# A nanobody against tubulin-specific chaperone A

The target is tubulin-specific chaperone A from Agaricales.

Target sequence: MSDDIPSIKRQLKIKTGAVSRLWKEYNMYRKEAEEQKVKVDKMIADAGDEYEIRNAQRILAESEKMIEDTSSRVGKAAVDLREIVVVAKQHPEILDDEEYLKAQEVLQESNL

Starting nanobody, numbered sequentially along the chain: EVQLVESGGGLVQAGGSLRLSCVASGIDVGRYRIAWYRQPPGNERDWVATIFLARIEYADSVKGRFTVSRDNAKNTLYLQMNSLEPEDTATYYCWDEIDEIWGQGTLVTVSS

In silico complex, binder last:
Amino acid sequence: MSDDIPSIKRQLKIKTGAVSRLWKEYNMYRKEAEEQKVKVDKMIADAGDEYEIRNAQRILAESEKMIEDTSSRVGKAAVDLREIVVVAKQHPEILDDEEYLKAQEVLQESNL
Amino acid sequence: EVQLVESGGGLVQAGGSLRLSCVASGIDVGRYRIAWYRQPPGNERDWVATIFLARIEYADSVKGRFTVSRDNAKNTLYLQMNSLEPEDTATYYCWDEIDEIWGQGTLVTVSS
């Protein structure tokens, strides 16, 4: 399979978009888990109702599971993107292309 | 491309019930923070409810009367509205917080 320049640019765009979207999801779950942890810690400190605390902890655990899942997916998408970035680097005319530059930016921002 | 399509609105007498649907494409309703909003005639959009994972939050004005649920297999979010009041008259929208995308809305009219 030859990877011509239009095909490389198209793959850069698609795979960059995939990483970028997953990174936003990861940050959303992380923010949710941080906020929920604050709630749980306060309920414990206030000696709140045992059943309400247990339910709040279950909600927190669900967010933490989604962080783990999304982190794994970001990693896999980033590998795919890095592979096409390696191919792109064989073509000097691509190095100034906006899709290539965006791919590099997204990889730097989403490094876990 | 992310798309949200609301349906199920209509004319109902006070005290009645309606179920609204929000069908999503391009996102997974089970993974995203999605909200219902409503816009009464001549007014701004008001928050109604938010669902994220196991956590559901409601505006005080609808607690006990409205219930959010989802069907992940159909990628659909529901708003069950009971004990409707004329003040519930509005165009109802679903909102995707990550992509900042609104649906087109579905009109609910509650007559006395």

Nothing here has been measured: all structures and effects on binding are a model's predictions.

## CDR1, CDR2 and the target's acidic residues

The first variant makes two edits to the binder, G to S at position 26 in CDR1 and R to E at position 55 in CDR2. G26 has no lasting target contact, while R55 forms a salt bridge with target E32. The variant is predicted to bind worse than the starting design, which remains the baseline. The model finds no reliable pose. Repulsion from E32 is plausible, but this pair alone cannot assign blame.

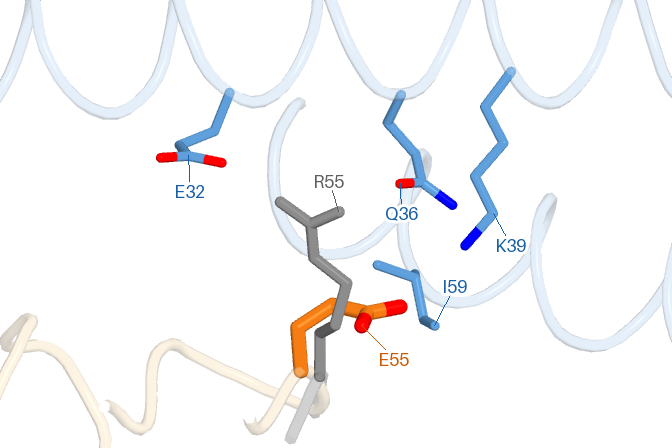
R to E at position 55, with the old side chain gray, the new one orange and target E32, Q36, K39 and I59 blue. Here and below, any dashes link polar atoms that lie close in one sampled model; the description keeps to bonds found in a majority of the models.

Next comes H in place of R at position 31. This CDR1 arginine forms salt bridges with target E25 and D69, a hydrogen bond to T70 and a backbone hydrogen bond to Y29. It also rests against target M66, near the like-charged R73. Predicted affinity falls, and the binder's placement becomes uncertain. Histidine, shorter and mostly neutral, probably cannot span both carboxylates.

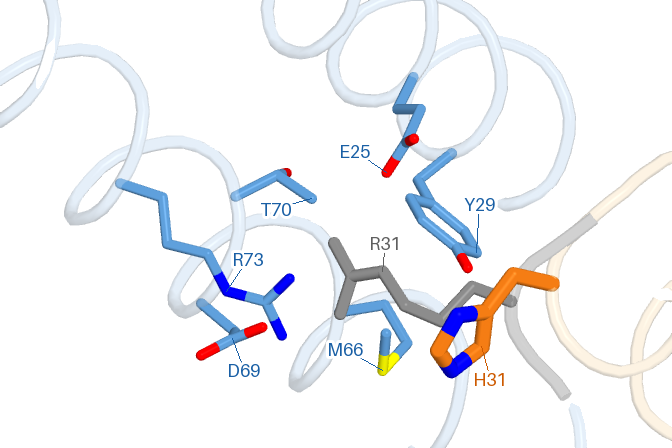
R to H at position 31, among target E25, Y29, D69 and T70.

R to I at position 55 puts a branched hydrocarbon in place of the partner of target E32. Predicted binding is reduced. No dependable pose emerges, but the result suggests that losing this arginine is costly even without a charge reversal.

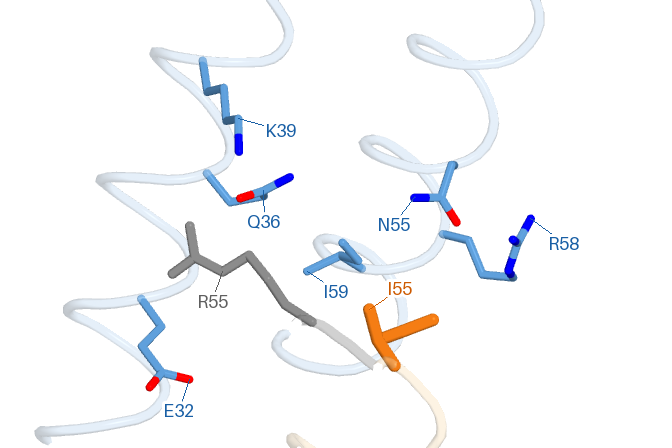
R to I at position 55, beside target E32, Q36 and I59.

R to N at position 31 exchanges the charge between target E25 and D69 for a neutral amide. By the model, this variant is less likely to bind, and its pose is unresolved. Asparagine can donate hydrogen bonds, but presumably lacks the reach and charge needed here.

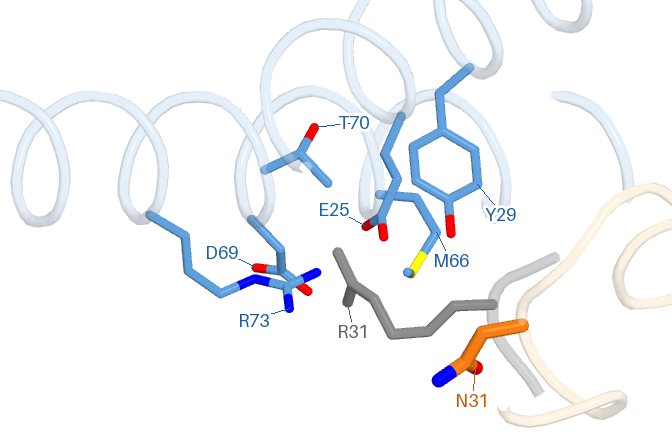
R to N at position 31, with target E25, M66, D69 and T70.

R to A at position 31 trims the same link to target E25, D69 and T70 down to a methyl group. The variant is predicted to bind worse and cannot be placed with confidence. Any relief from repulsion by target R73 apparently fails to repay the lost interactions.

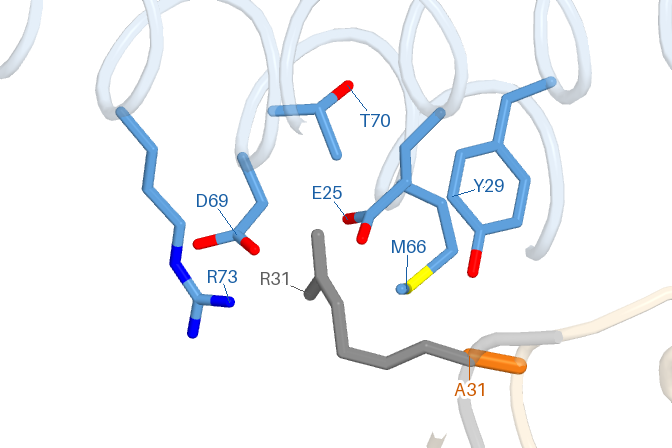
R to A at position 31, facing target E25, D69 and R73.

The next variant pairs G to T at position 26 with L to Y at position 53. G26 has no regular partner, whereas L53 lies against target Y29, E62, S63 and M66. Predicted binding is about unchanged, and neither edit is kept. Y53 retains only E62 and M66. Elsewhere, binder R55 meets target I59, and target R21 gains a salt bridge with binder D96 and contact with binder I98. Gains and losses may cancel.

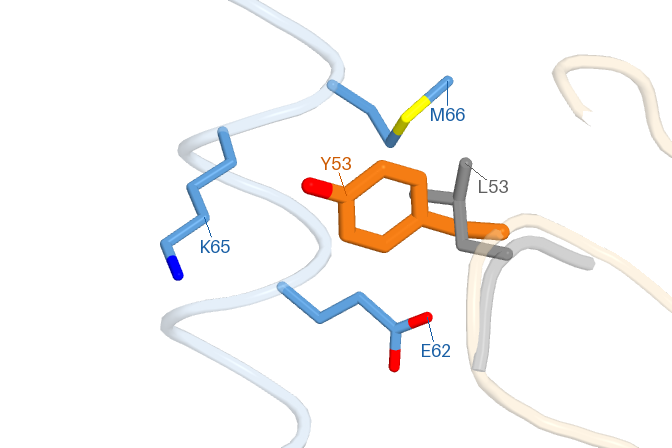
L to Y at position 53 near target E62, K65 and M66, with the old binder superimposed on the new pose.

A to P at position 54 alters a residue that makes a backbone hydrogen bond to target E62. Predicted affinity holds roughly level, so alanine stays. Proline, which lacks a backbone NH, instead leans on target I59 and E62. Binder L53 loses most of its packing, perhaps offset by new contacts from binder R31, R33 and D96.

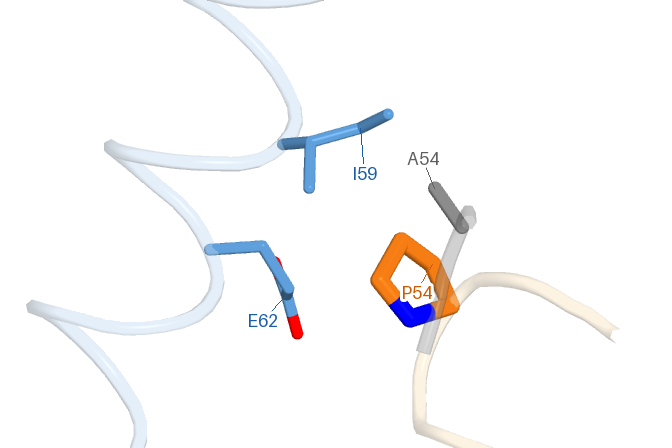
A to P at position 54, next to target I59 and E62.

G to S at position 26 now appears alone, at a site with no persistent target contact. Predicted binding is essentially the same, and the baseline stands. The serine only grazes target R21. Its neutrality points to the position 55 edit as the likely liability in the first variant.

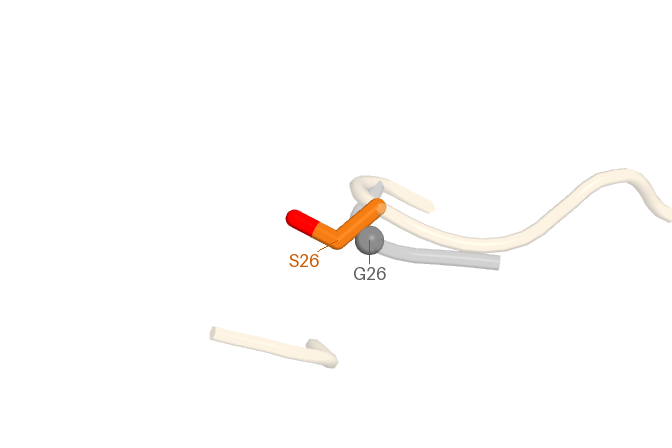
G to S at position 26, with no target residue near enough to show.

G to D at position 26 comes with R to I at position 31, changing both the unengaged glycine and the partner of target E25 and D69. Predicted affinity falls, and no trustworthy pose remains. Losing the arginine would fit the earlier results, though the aspartate may contribute.

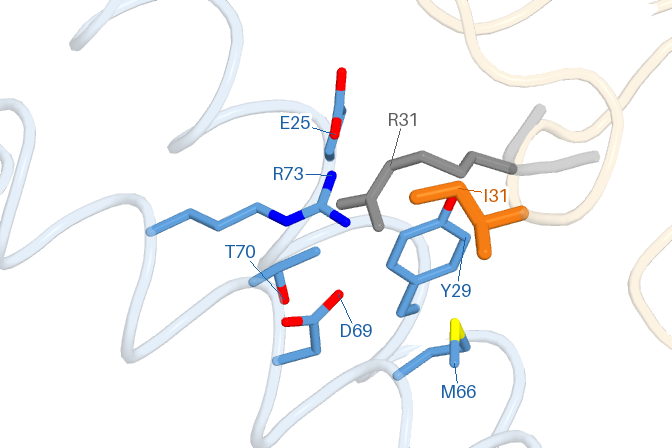
R to I at position 31, surrounded by target E25, Y29, M66 and D69.

Another variant combines R to D at position 31, between target E25 and D69, with L to M at position 53, against target Y29, E62, S63 and M66. It is predicted to bind worse, with no settled placement. An acid between two acids is probably repelled, but the methionine's effect cannot be separated.

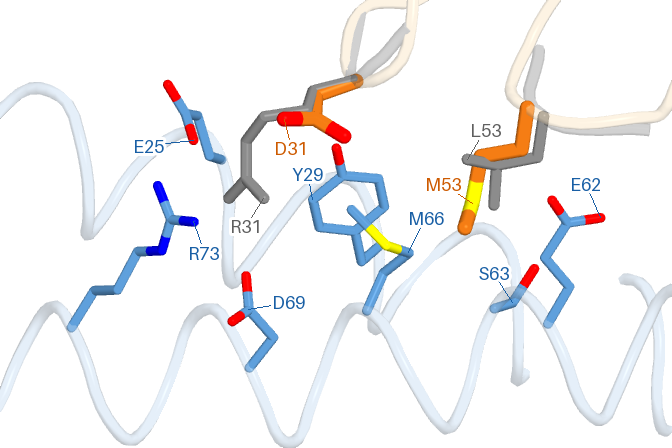
R to D at position 31 and L to M at position 53, overlaid on the earlier pose near target E25, Y29, E62 and D69.

## Around target E25 and Y29

Y to I at position 32 replaces a CDR1 tyrosine that both touches target E25 and hydrogen bonds to it. Predicted affinity rises, and this variant becomes the baseline. I32 keeps the packing without the hydrogen bond. Binder I27 and D96 engage target R21 and binder R55 reaches target I59, while binder L53 leaves target S63. The smaller side chain may let the loops settle better, although similar gains appear in variants with no predicted benefit.

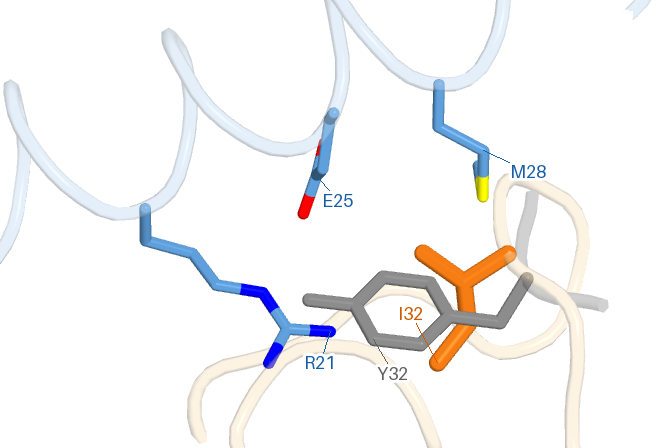
Y to I at position 32, alongside target R21, E25 and M28.

L to N at position 53 makes a polar residue of the leucine now resting on target Y29 and E62. Predicted binding is reduced relative to the new baseline. N53 touches the same residues, and binder R55 loses target I59. The contacts explain little, but an amide may be costlier to bury here than leucine.

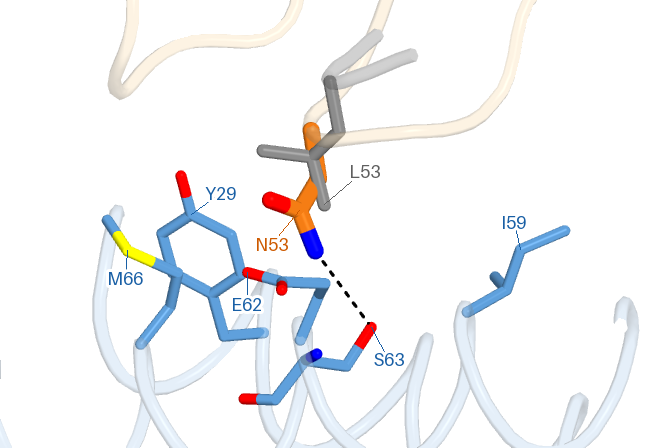
L to N at position 53, with target Y29, I59, E62 and M66.

R to Y at position 31 substitutes an aromatic ring for the side chain bonded to target E25, D69 and T70. The model rates this variant less likely to bind. Y31 preserves the backbone hydrogen bond to target Y29 and the contact with M66, but loses the salt bridges and the bond to T70. Bulk seems to be no substitute for charge.

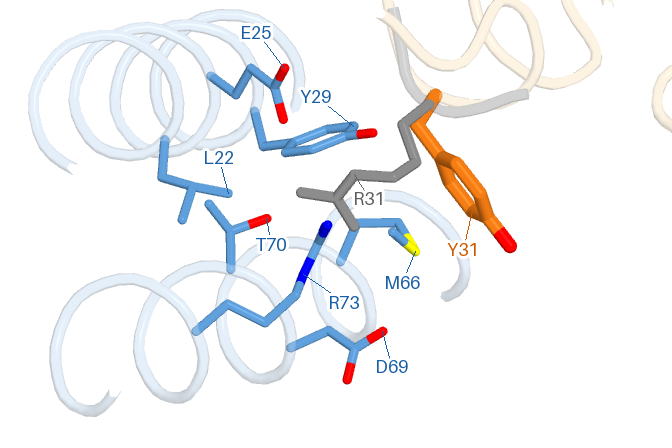
R to Y at position 31, amid target E25, Y29, M66 and D69.

## CDR3 and the neighbouring loops

In CDR3, D to N at position 96 accompanies D to E at position 99. Both aspartates form salt bridges with target R21, and D99 also pairs with target K24. Predicted affinity falls. N96 has no stable contact, E99 holds only R21, and binder I27 and I98 lose their packing against it. This basic patch may need both charge and precise length, though neither edit is tested alone.

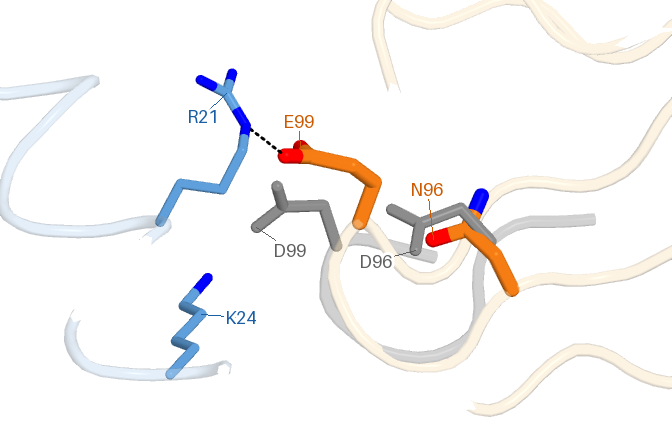
D to N at position 96 and D to E at position 99, opposite target R21 and K24.

F to T at position 52 removes a CDR2 ring that lies across target M28, Y29 and E32. The variant is predicted to bind worse. Threonine scarcely reaches E32, while binder R55 loses its salt bridge there and sits near the like-charged target K39. The ring probably both covers the helix surface and helps position the arginine.

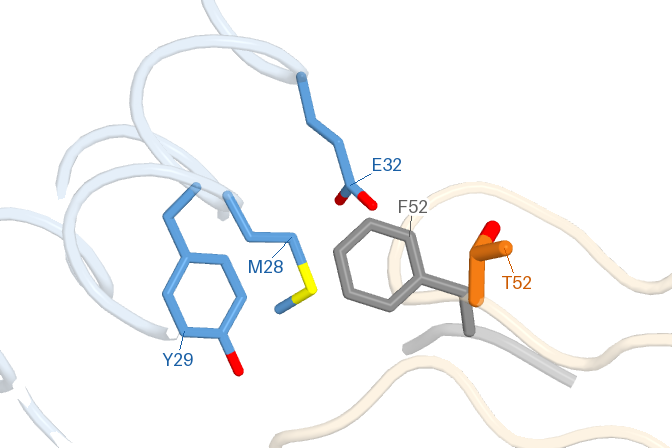
F to T at position 52, over target M28, Y29 and E32.

A to S at position 54 is joined by I to L at position 98. In the baseline, A54 only brushes target E62, and I98 lies along target R21, K24, E25 and M28. Predicted binding is improved, and both edits carry forward. S54 hydrogen bonds to E62, while L98 keeps the old contacts except M28. The new hydroxyl is a plausible cause, but leucine's shape could matter too.

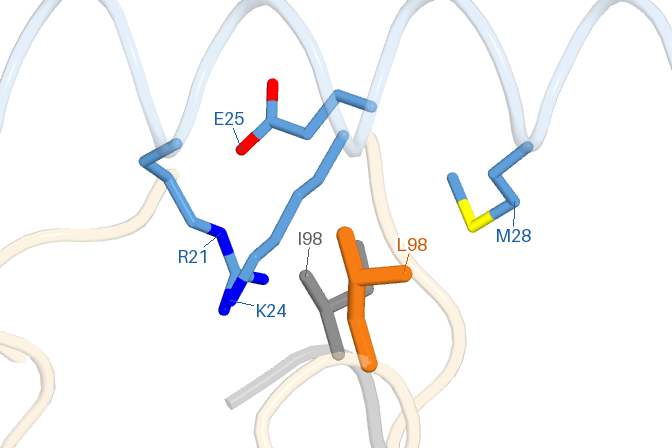
I to L at position 98, against target R21, K24, E25 and M28.

S to F at position 54 and R to L at position 55 follow together. S54 hydrogen bonds to target E62, and R55 pairs with target E32 and touches I59. Predicted affinity falls. F54 merely rests against E62, L55 hardly meets I59, and binder D96 loses its salt bridge with target R21. Nonpolar side chains likely leave the two glutamates poorly satisfied.

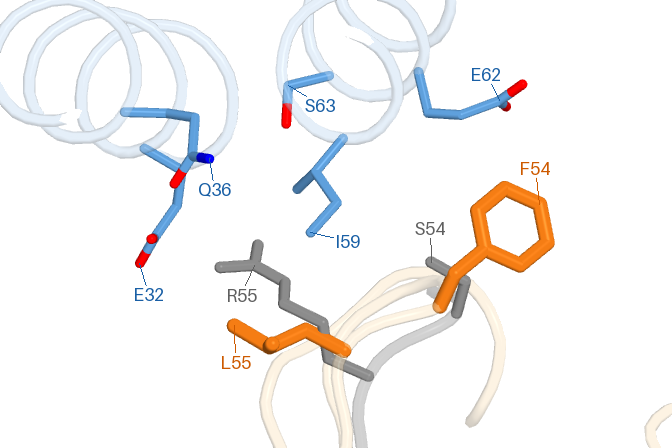
S to F at position 54 and R to L at position 55, near target E32, I59 and E62.

I to G at position 32 deletes the CDR1 side chain that now contacts target E25 and M28. The variant is predicted to bind better and becomes the baseline. G32 makes a backbone hydrogen bond to target Y29, while binder R31 gives up its own and trades packing on target M66 for E25. Binder R33 settles on target M28. Glycine's small size and flexibility may permit a better loop fit.

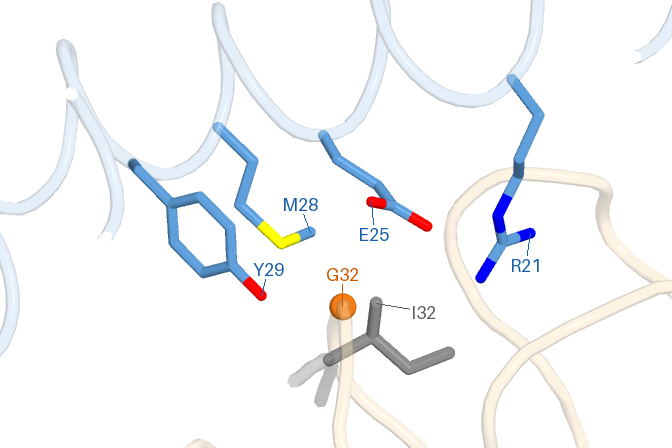
I to G at position 32, beside target R21, E25, M28 and Y29.

## The whole interface

The best design carries Y to G at position 32, A to S at position 54 and I to L at position 98. It is predicted to bind far better than the start, with a confidently modelled interface.

Final sequence: EVQLVESGGGLVQAGGSLRLSCVASGIDVGRGRIAWYRQPPGNERDWVATIFLSRIEYADSVKGRFTVSRDNAKNTLYLQMNSLEPEDTATYYCWDELDEIWGQGTLVTVSS

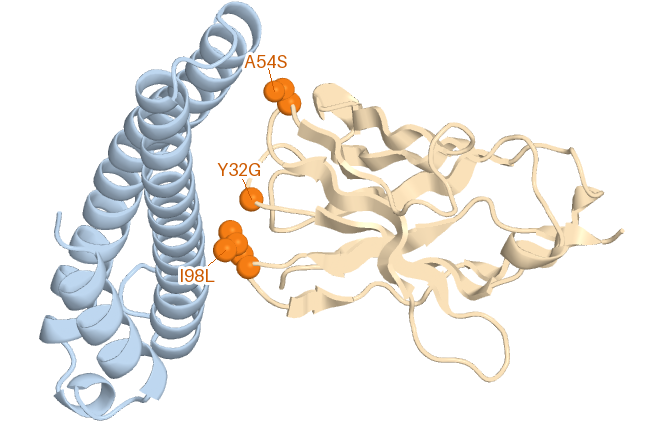
The final complex, with the target pale blue, the binder pale orange and side chains that differ from the start as orange spheres.

On this helical face, the predictions favor matched charges around a nonpolar patch. Binder R31 bridges target E25 and D69, binder R55 pairs with target E32, and binder D96 and D99 meet the basic patch at target R21 and K24. Packing comes from an aromatic ring at binder position 52 and leucines at 53 and 98, around target M28 and Y29.

At binder position 32, the predictions favor glycine over isoleucine, and isoleucine over tyrosine. A small hydrogen bond donor at 54 appears to suit target E62, though its benefit is seen only together with L98. Serine at 26 and proline at 54 bring no predicted gain. The predictions argue against replacing R31 or R55, changing both CDR3 aspartates, shrinking F52 to threonine or putting an amide at position 53.